Fitting a nanobody to a helical surface of endonuclease MjaVIP

A binder for this site on endonuclease MjaVIP, from Helicobacter pylori, had to suit two kinds of chemistry at once. The helices exposed aromatic and aliphatic side chains, which favor burial, beside charged and polar ones, which are costly to take out of water without a partner.

Target sequence: MFGLSLADIILERFKDFMREQLEPYKSLQVFYTQEKERFLNDKMSDYIKQNKSKEEASILARQGFVSAVGRAL

Starting nanobody: QLQLQESGPGLVKPSETLSLTCTVSGGSISRIFFVWGWIRQPPGKGLEWIGHIYYSGRALYNPSLENRVTISVDTSKNQFSLKLSSVTAADTAVYYCARFNTVNLRQRHRGQGTLVTVSS

Backbone model:
């Protein structure tokens, strides 16, 4: 609805907890961002090879990412 | 059950290198969204973040320490390590290894800690 990822919502919910650990928090965001980008790019490539449209591949890749995030919660 | 255990010498001479290993059991180090880190607490002071490493080998360090610190990962042994060079008495602390969850920032797993004393 508002374009926020599940991980963005989780980070907002716990921001006060992480306030005194700001430097580690930024470090964790770097690694999360890297993994999100890699995951989505890999899945997009796979779905396009399966003859999915760019729009369809994007939806499927994002759904897979949300599932992976849920397993890490 | 995930467990982290620090190991290494408890006494290090000034100017030498502090070297610690964290052995991870009950879970794999090669897992997306988790980073593996070192923190320390000098006597009478608060916790200080040293750095984190991802299983790919990419690391980020506390800027105040980055010229002296190396964190490494060995996925085949399910271990990661800390090397801190040119130590002084100011590096005396309890050292903890930890797993941090980049998705759920409140989830932390930490070892019991190991005291490292820098002394002649």

All structures and outcomes here were computed, and none was checked by experiment. Residues are numbered sequentially along each chain shown, without an antibody numbering scheme. Each variant was built on and compared with the current lead, initially the starting nanobody.

The first variant combined I to Y at position 32, in CDR1, with H to L at position 52, in CDR2. The isoleucine had rested against target E35, while the histidine had touched target P24 and L28 and hydrogen bonded to S27. The pair came out behind in the prediction, with no reliable placement on the target. Leucine's inability to form that hydrogen bond was one possible cause.

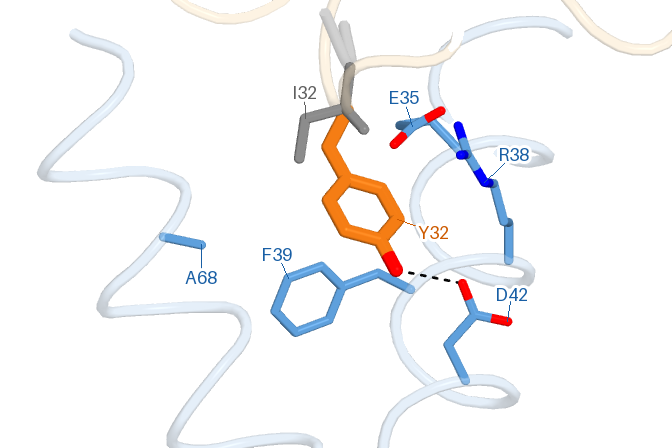
I to Y at position 32, with the old side chain gray, the new one orange, and target E35, R38, F39, D42 and A68 blue. The close-ups each come from a single predicted structure, whose polar contacts are dashed; the text counts only contacts that most of the models share.

Next came Y to N at position 55 and R to N at position 106, in CDR2 and CDR3. Neither original residue had touched the target consistently. Predicted binding was greatly reduced, and the pose became uncertain. The contacts did not explain why.

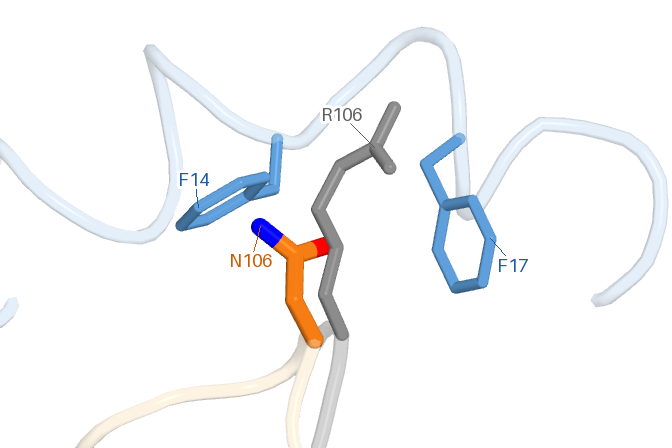
R to N at position 106, laid onto the lead's pose near target F14 and F17.

F to R at position 33 was paired with T to M at position 102. The CDR1 phenylalanine had nestled among target Y32, E35, F65, A68, V69 and A72, and the CDR3 threonine had met target L28 and Y32. This variant was predicted to bind far worse and had no dependable pose. A charge in that mostly nonpolar patch was probably costly, although the longer methionine may also have interfered.

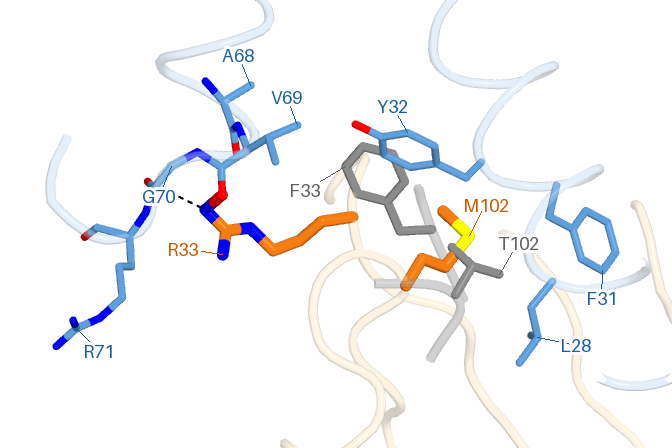
F to R at position 33 and T to M at position 102, near target L28, F31, Y32, A68 and V69.

The same phenylalanine was changed in F to V at position 33, alongside V to D at position 103, where the CDR3 valine had contacted target Y32, V69, A72 and L73. Together they were predicted to be very harmful, leaving the binding geometry unresolved. Shrinking one hydrophobic side chain and charging another plausibly left the patch poorly covered.

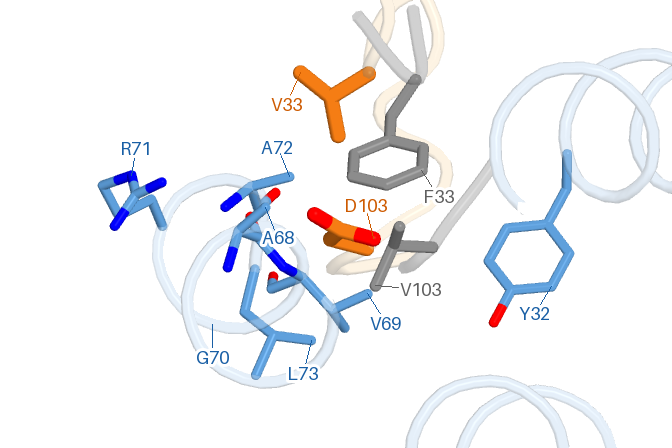
F to V at position 33 and V to D at position 103, laid onto the lead's pose near target Y32, V69, A72 and L73.

Another variant joined I to Y at position 32 with R to L at position 106. The isoleucine had touched only target E35, and the arginine had lacked a steady partner. It came out far ahead in the prediction and became the current lead. The nanobody shifted, and its new tyrosine lay against target R38, F39 and D42, hydrogen bonding to D42. The backbones of binder S30 and F33 gained hydrogen bonds to target R38 and E35, respectively, while the leucine just grazed target Y25. Tyrosine's ring and hydroxyl seemed well suited to this mixed surface, but the credit belonged to the pair.

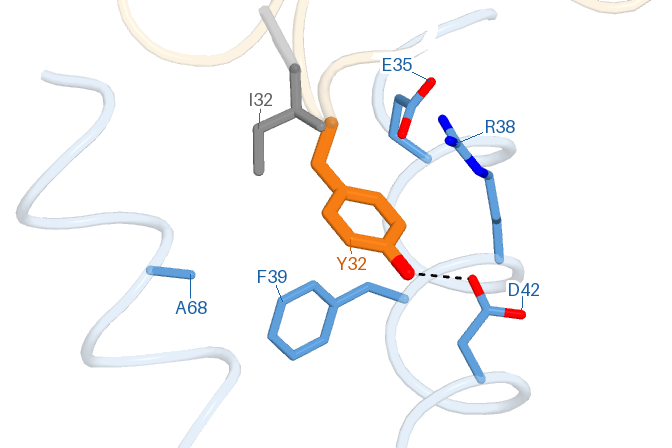
I to Y at position 32, near target E35, R38, F39 and D42.

On this lead, R to I at position 58 accompanied L to G at position 106. The CDR2 arginine had touched target F31 and hydrogen bonded to Q34, and the leucine had brushed target Y25. The changes were predicted to destabilize the complex greatly. Isoleucine kept only the F31 contact, glycine had no lasting contact, and binder S30 lost its bond to target R38. Lost polar contacts and a more flexible CDR3 could each have contributed.

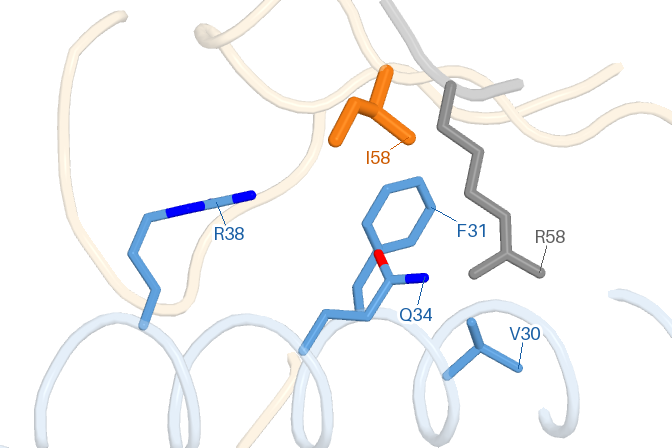
R to I at position 58, near target V30, F31, Q34 and R38.

Y to M at position 32 and H to Y at position 52 replaced the side chains that hydrogen bonded to target D42 and S27. Predicted binding was sharply reduced, and no trustworthy pose emerged. Methionine lacks the hydroxyl, and tyrosine may have been too large for the histidine's place among target P24, L28 and F31.

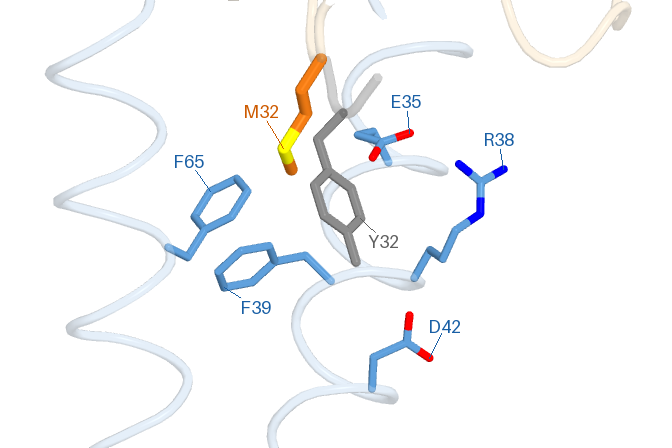
Y to M at position 32, near target R38, F39 and D42.

The following variant carried V to T at position 35 and R to M at position 108. The CDR1 valine had leaned on target F31, while the CDR3 arginine had scarcely reached target Y25. It came out far behind in the prediction and could not be placed confidently. Threonine resembles valine in shape, so a hydroxyl beside the aromatic ring was a possible liability, though its effect was not isolated.

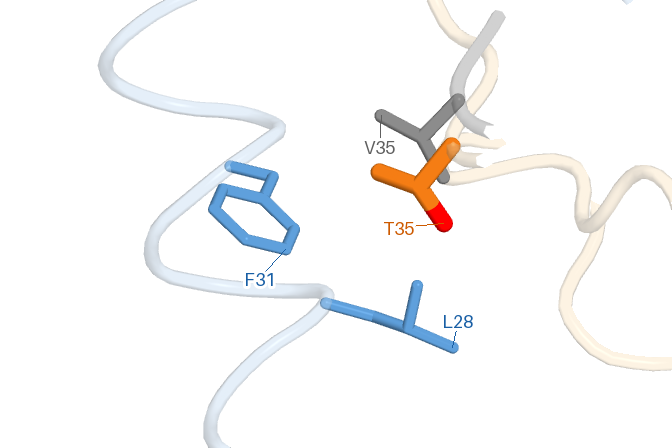
V to T at position 35, near target L28 and F31.

Within CDR2, Y to N at position 54 was combined with L to T at position 60. The tyrosine had contacted target F31 and hydrogen bonded to E35 and the Q34 backbone, while the leucine had covered target S27, V30 and F31. The variant was predicted to bind better, and both substitutions entered the current lead. Both smaller residues still touched F31, and threonine added a hydrogen bond to S27. That polar match may have helped offset the loss of the tyrosine's bonds and of binder F33's contacts with target A68, V69 and A72.

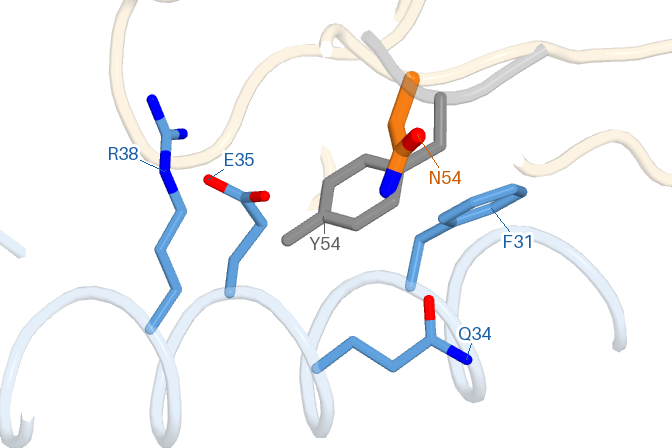
Y to N at position 54, near target F31, Q34, E35 and R38.

T to A at position 60 then replaced that partner of target S27, while V to I at position 103 enlarged a residue touching target Y32, A72 and L73. Predicted binding was reduced. Alanine only skimmed target S27 and F31, and isoleucine traded target A72 for V69. The missing hydrogen bond offered a reasonable, if unproven, explanation.

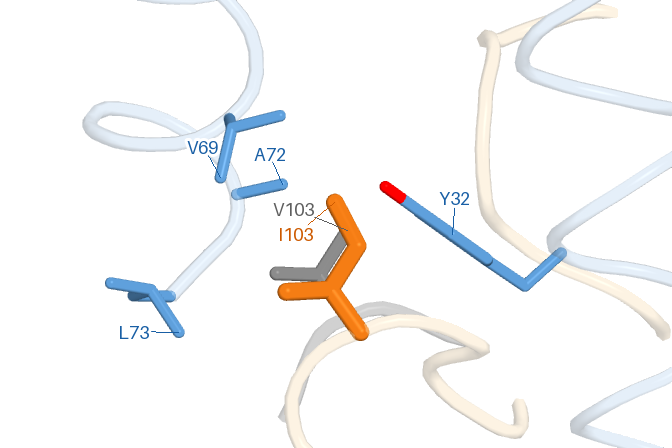
V to I at position 103, with the old binder laid onto the new pose near target Y32, V69, A72 and L73.

Y to D at position 55 came with T to S at position 60. In the current lead, the tyrosine lay against target R38, and the threonine met target S27 and F31. The combination was predicted to be harmful. Serine preserved the hydrogen bond to S27, and aspartate formed a salt bridge with R38 but sat near target E35. Repulsion between the acids, or reduced packing, may have outweighed the bridge.

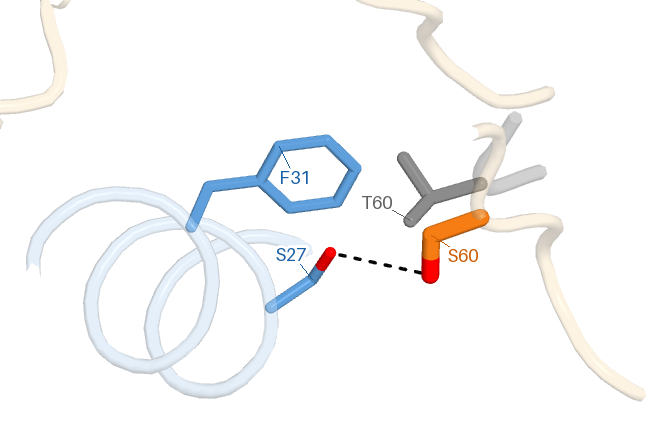
T to S at position 60, near target S27 and F31.

H to L at position 52 was tried with N to Y at position 54. Both old residues had touched target F31, and the histidine had also met P24 and L28 and bonded to S27. The variant was predicted to bind much worse, without a settled pose. Because earlier leads had accommodated tyrosine at position 54, suspicion fell mainly on the loss of histidine.

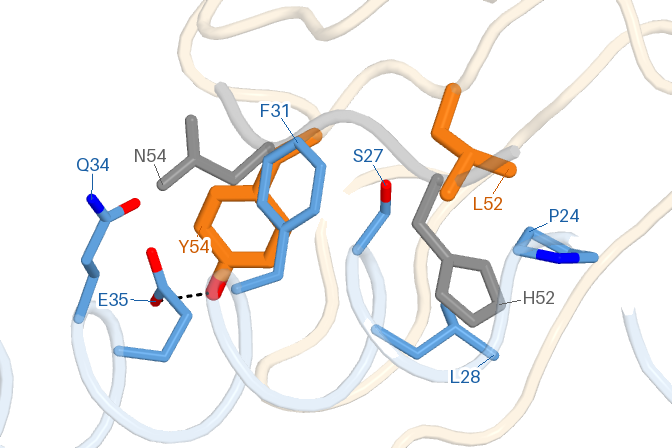
H to L at position 52 and N to Y at position 54, near target P24, S27, L28, F31 and E35.

Y to L at position 32 and R to L at position 108 replaced the ring lying on target R38, F39 and D42 and an arginine grazing target Y25. They came out behind in the prediction. In a shifted pose, binder L32 retained only target F39, and binder L108 reached target F14. The D42 hydrogen bond and both CDR1 backbone bonds disappeared, suggesting that tyrosine had helped position the loop.

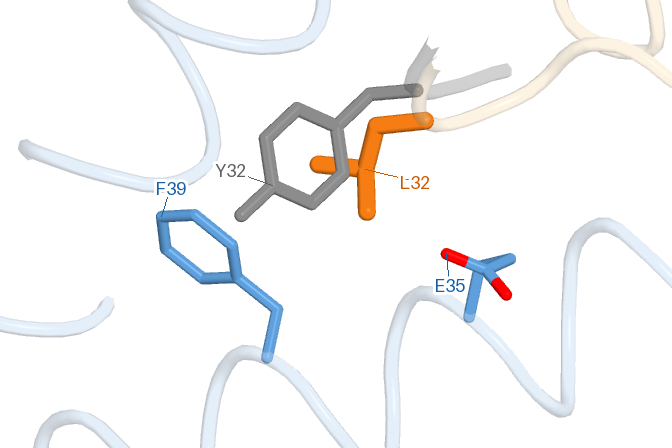
Y to L at position 32, with the old binder laid onto the new pose near target E35 and F39.

Next were F to W at position 33 and Y to T at position 55. The phenylalanine had contacted target E35, F39 and F65, and the tyrosine target R38. These substitutions were predicted to destabilize the complex. Tryptophan kept the old contacts and added target K36, A68, V69 and A72, whereas threonine lost touch with the target. Either the larger ring fitted less comfortably than its contacts implied, or it may have failed to make up for the tyrosine.

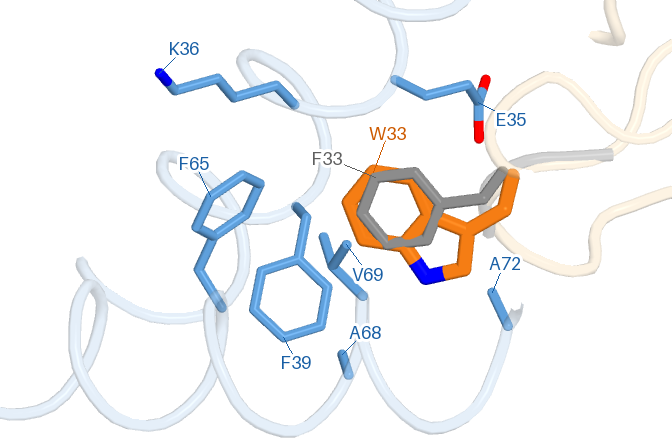
F to W at position 33, near target E35, K36, F39, F65 and V69.

F to S at position 34 and Q to L at position 107 altered residues that had only brushed target A72 and L73, respectively. Predicted binding was greatly reduced, and the placement became unreliable. Such light contacts explained little, though the phenylalanine might have supported the shape of CDR1.

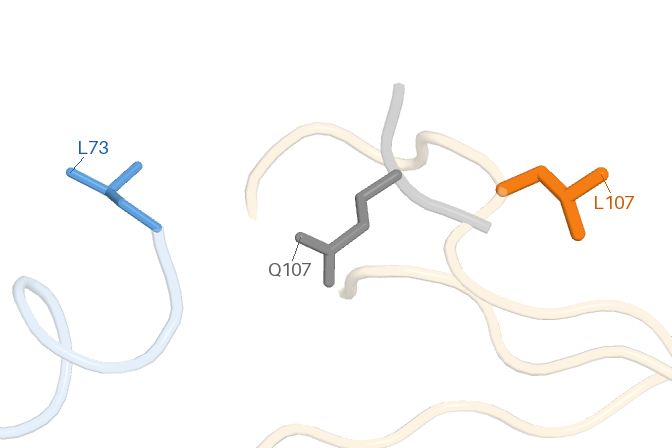
Q to L at position 107, laid onto the lead's pose near target L73.

Y to E at position 55 was coupled with N to I at position 104, whose original residues had rested on target R38 and L73, respectively. The pair was predicted to be strongly harmful. Glutamate formed a salt bridge with R38 but approached target E35, isoleucine hardly reached L73, and binder S30 lost its backbone bond. As with aspartate, the neighboring negative charge may have undermined the bridge.

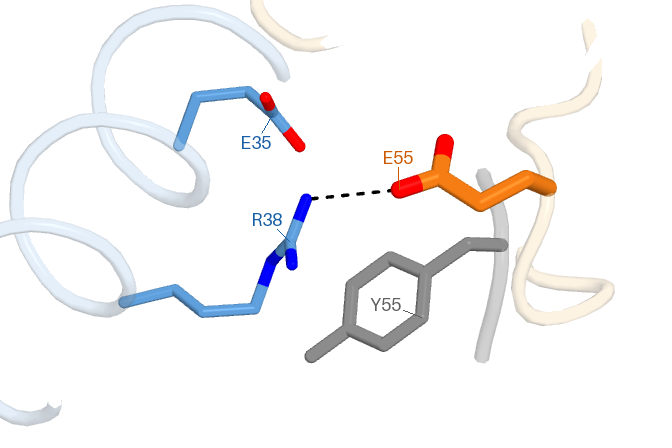
Y to E at position 55, near target E35 and R38.

R to K at position 58 and L to Y at position 106 changed a residue contacting target Q34 and one skimming target Y25. This variant was predicted to bind worse. Lysine touched target F31 and Q34, and tyrosine stayed at the fringe of Y25, so the contacts offered no clear cause.

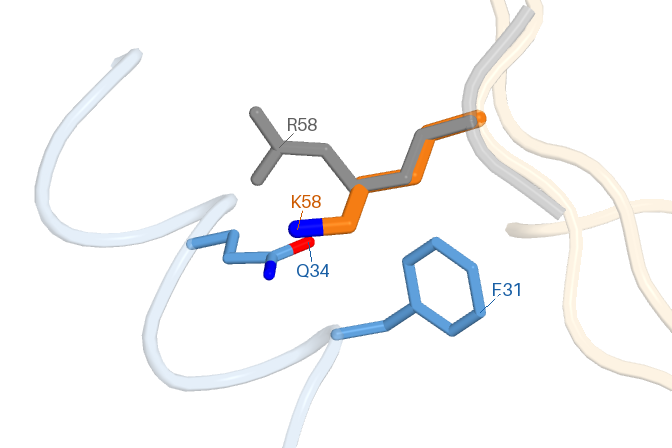
R to K at position 58, near target F31 and Q34.

F to V at position 34 was combined with R to N at position 58. The phenylalanine had lightly touched target A72, and the arginine had lain along target Q34. The variant came out far behind in the prediction, with its pose undetermined. Shorter side chains may have cost both support within CDR1 and reach toward Q34.

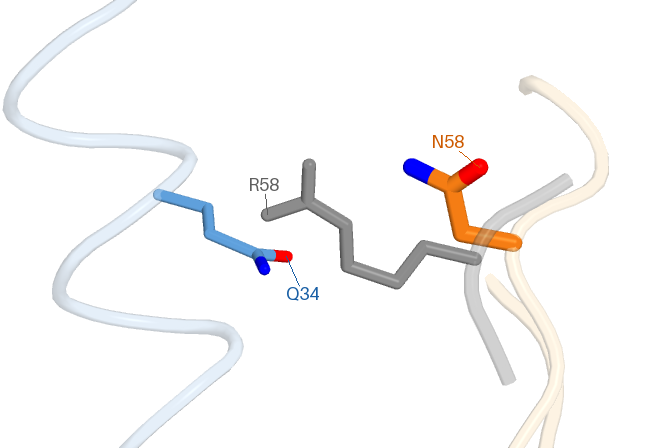
R to N at position 58, near target Q34.

The best design overall carried I to Y at position 32, Y to N at position 54, L to T at position 60 and R to L at position 106. It was predicted to bind far better than the start, with a confidently modelled interface.

Final sequence: QLQLQESGPGLVKPSETLSLTCTVSGGSISRYFFVWGWIRQPPGKGLEWIGHINYSGRATYNPSLENRVTISVDTSKNQFSLKLSSVTAADTAVYYCARFNTVNLLQRHRGQGTLVTVSS

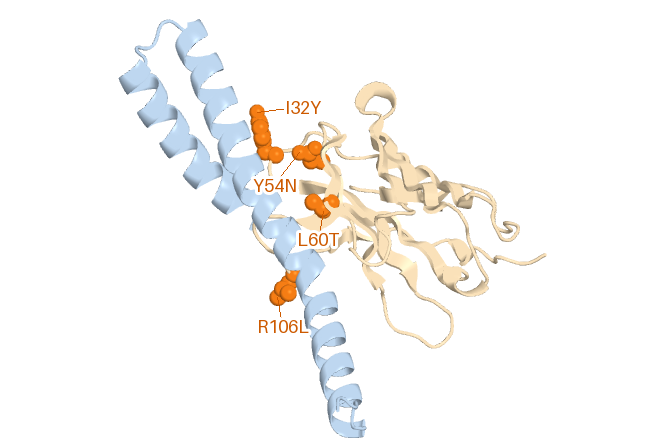
The whole final complex, with the target pale blue, the binder pale orange and side chains that differ from the start as orange spheres.

The predictions favored a binder that covered this target's hydrophobic groups while giving nearby polar groups hydrogen bond partners, although paired substitutions left each single preference an inference. In CDR1, that meant tyrosine at position 32 for target R38, F39 and D42, phenylalanine at 33 for target E35, F39 and F65, and a small nonpolar valine at 35 for target F31. In CDR2, it meant histidine at 52 and threonine at 60 bonding to target S27, a compact asparagine at 54, tyrosine at 55 against target R38, and arginine at 58 along target Q34. In CDR3, binder F100, V103 and L105 covered the nonpolar surface formed by target Y25, L28, Y32, A72 and L73, with leucine favored at the peripheral position 106.

The predictions disfavored charges at binder positions 33 and 103, acids at 55 beside target E35, and loss of the side chains bonding to target S27 and D42. They also argued for keeping binder F34 despite its faint contact, and against assuming that a larger side chain with more contacts would make a better design.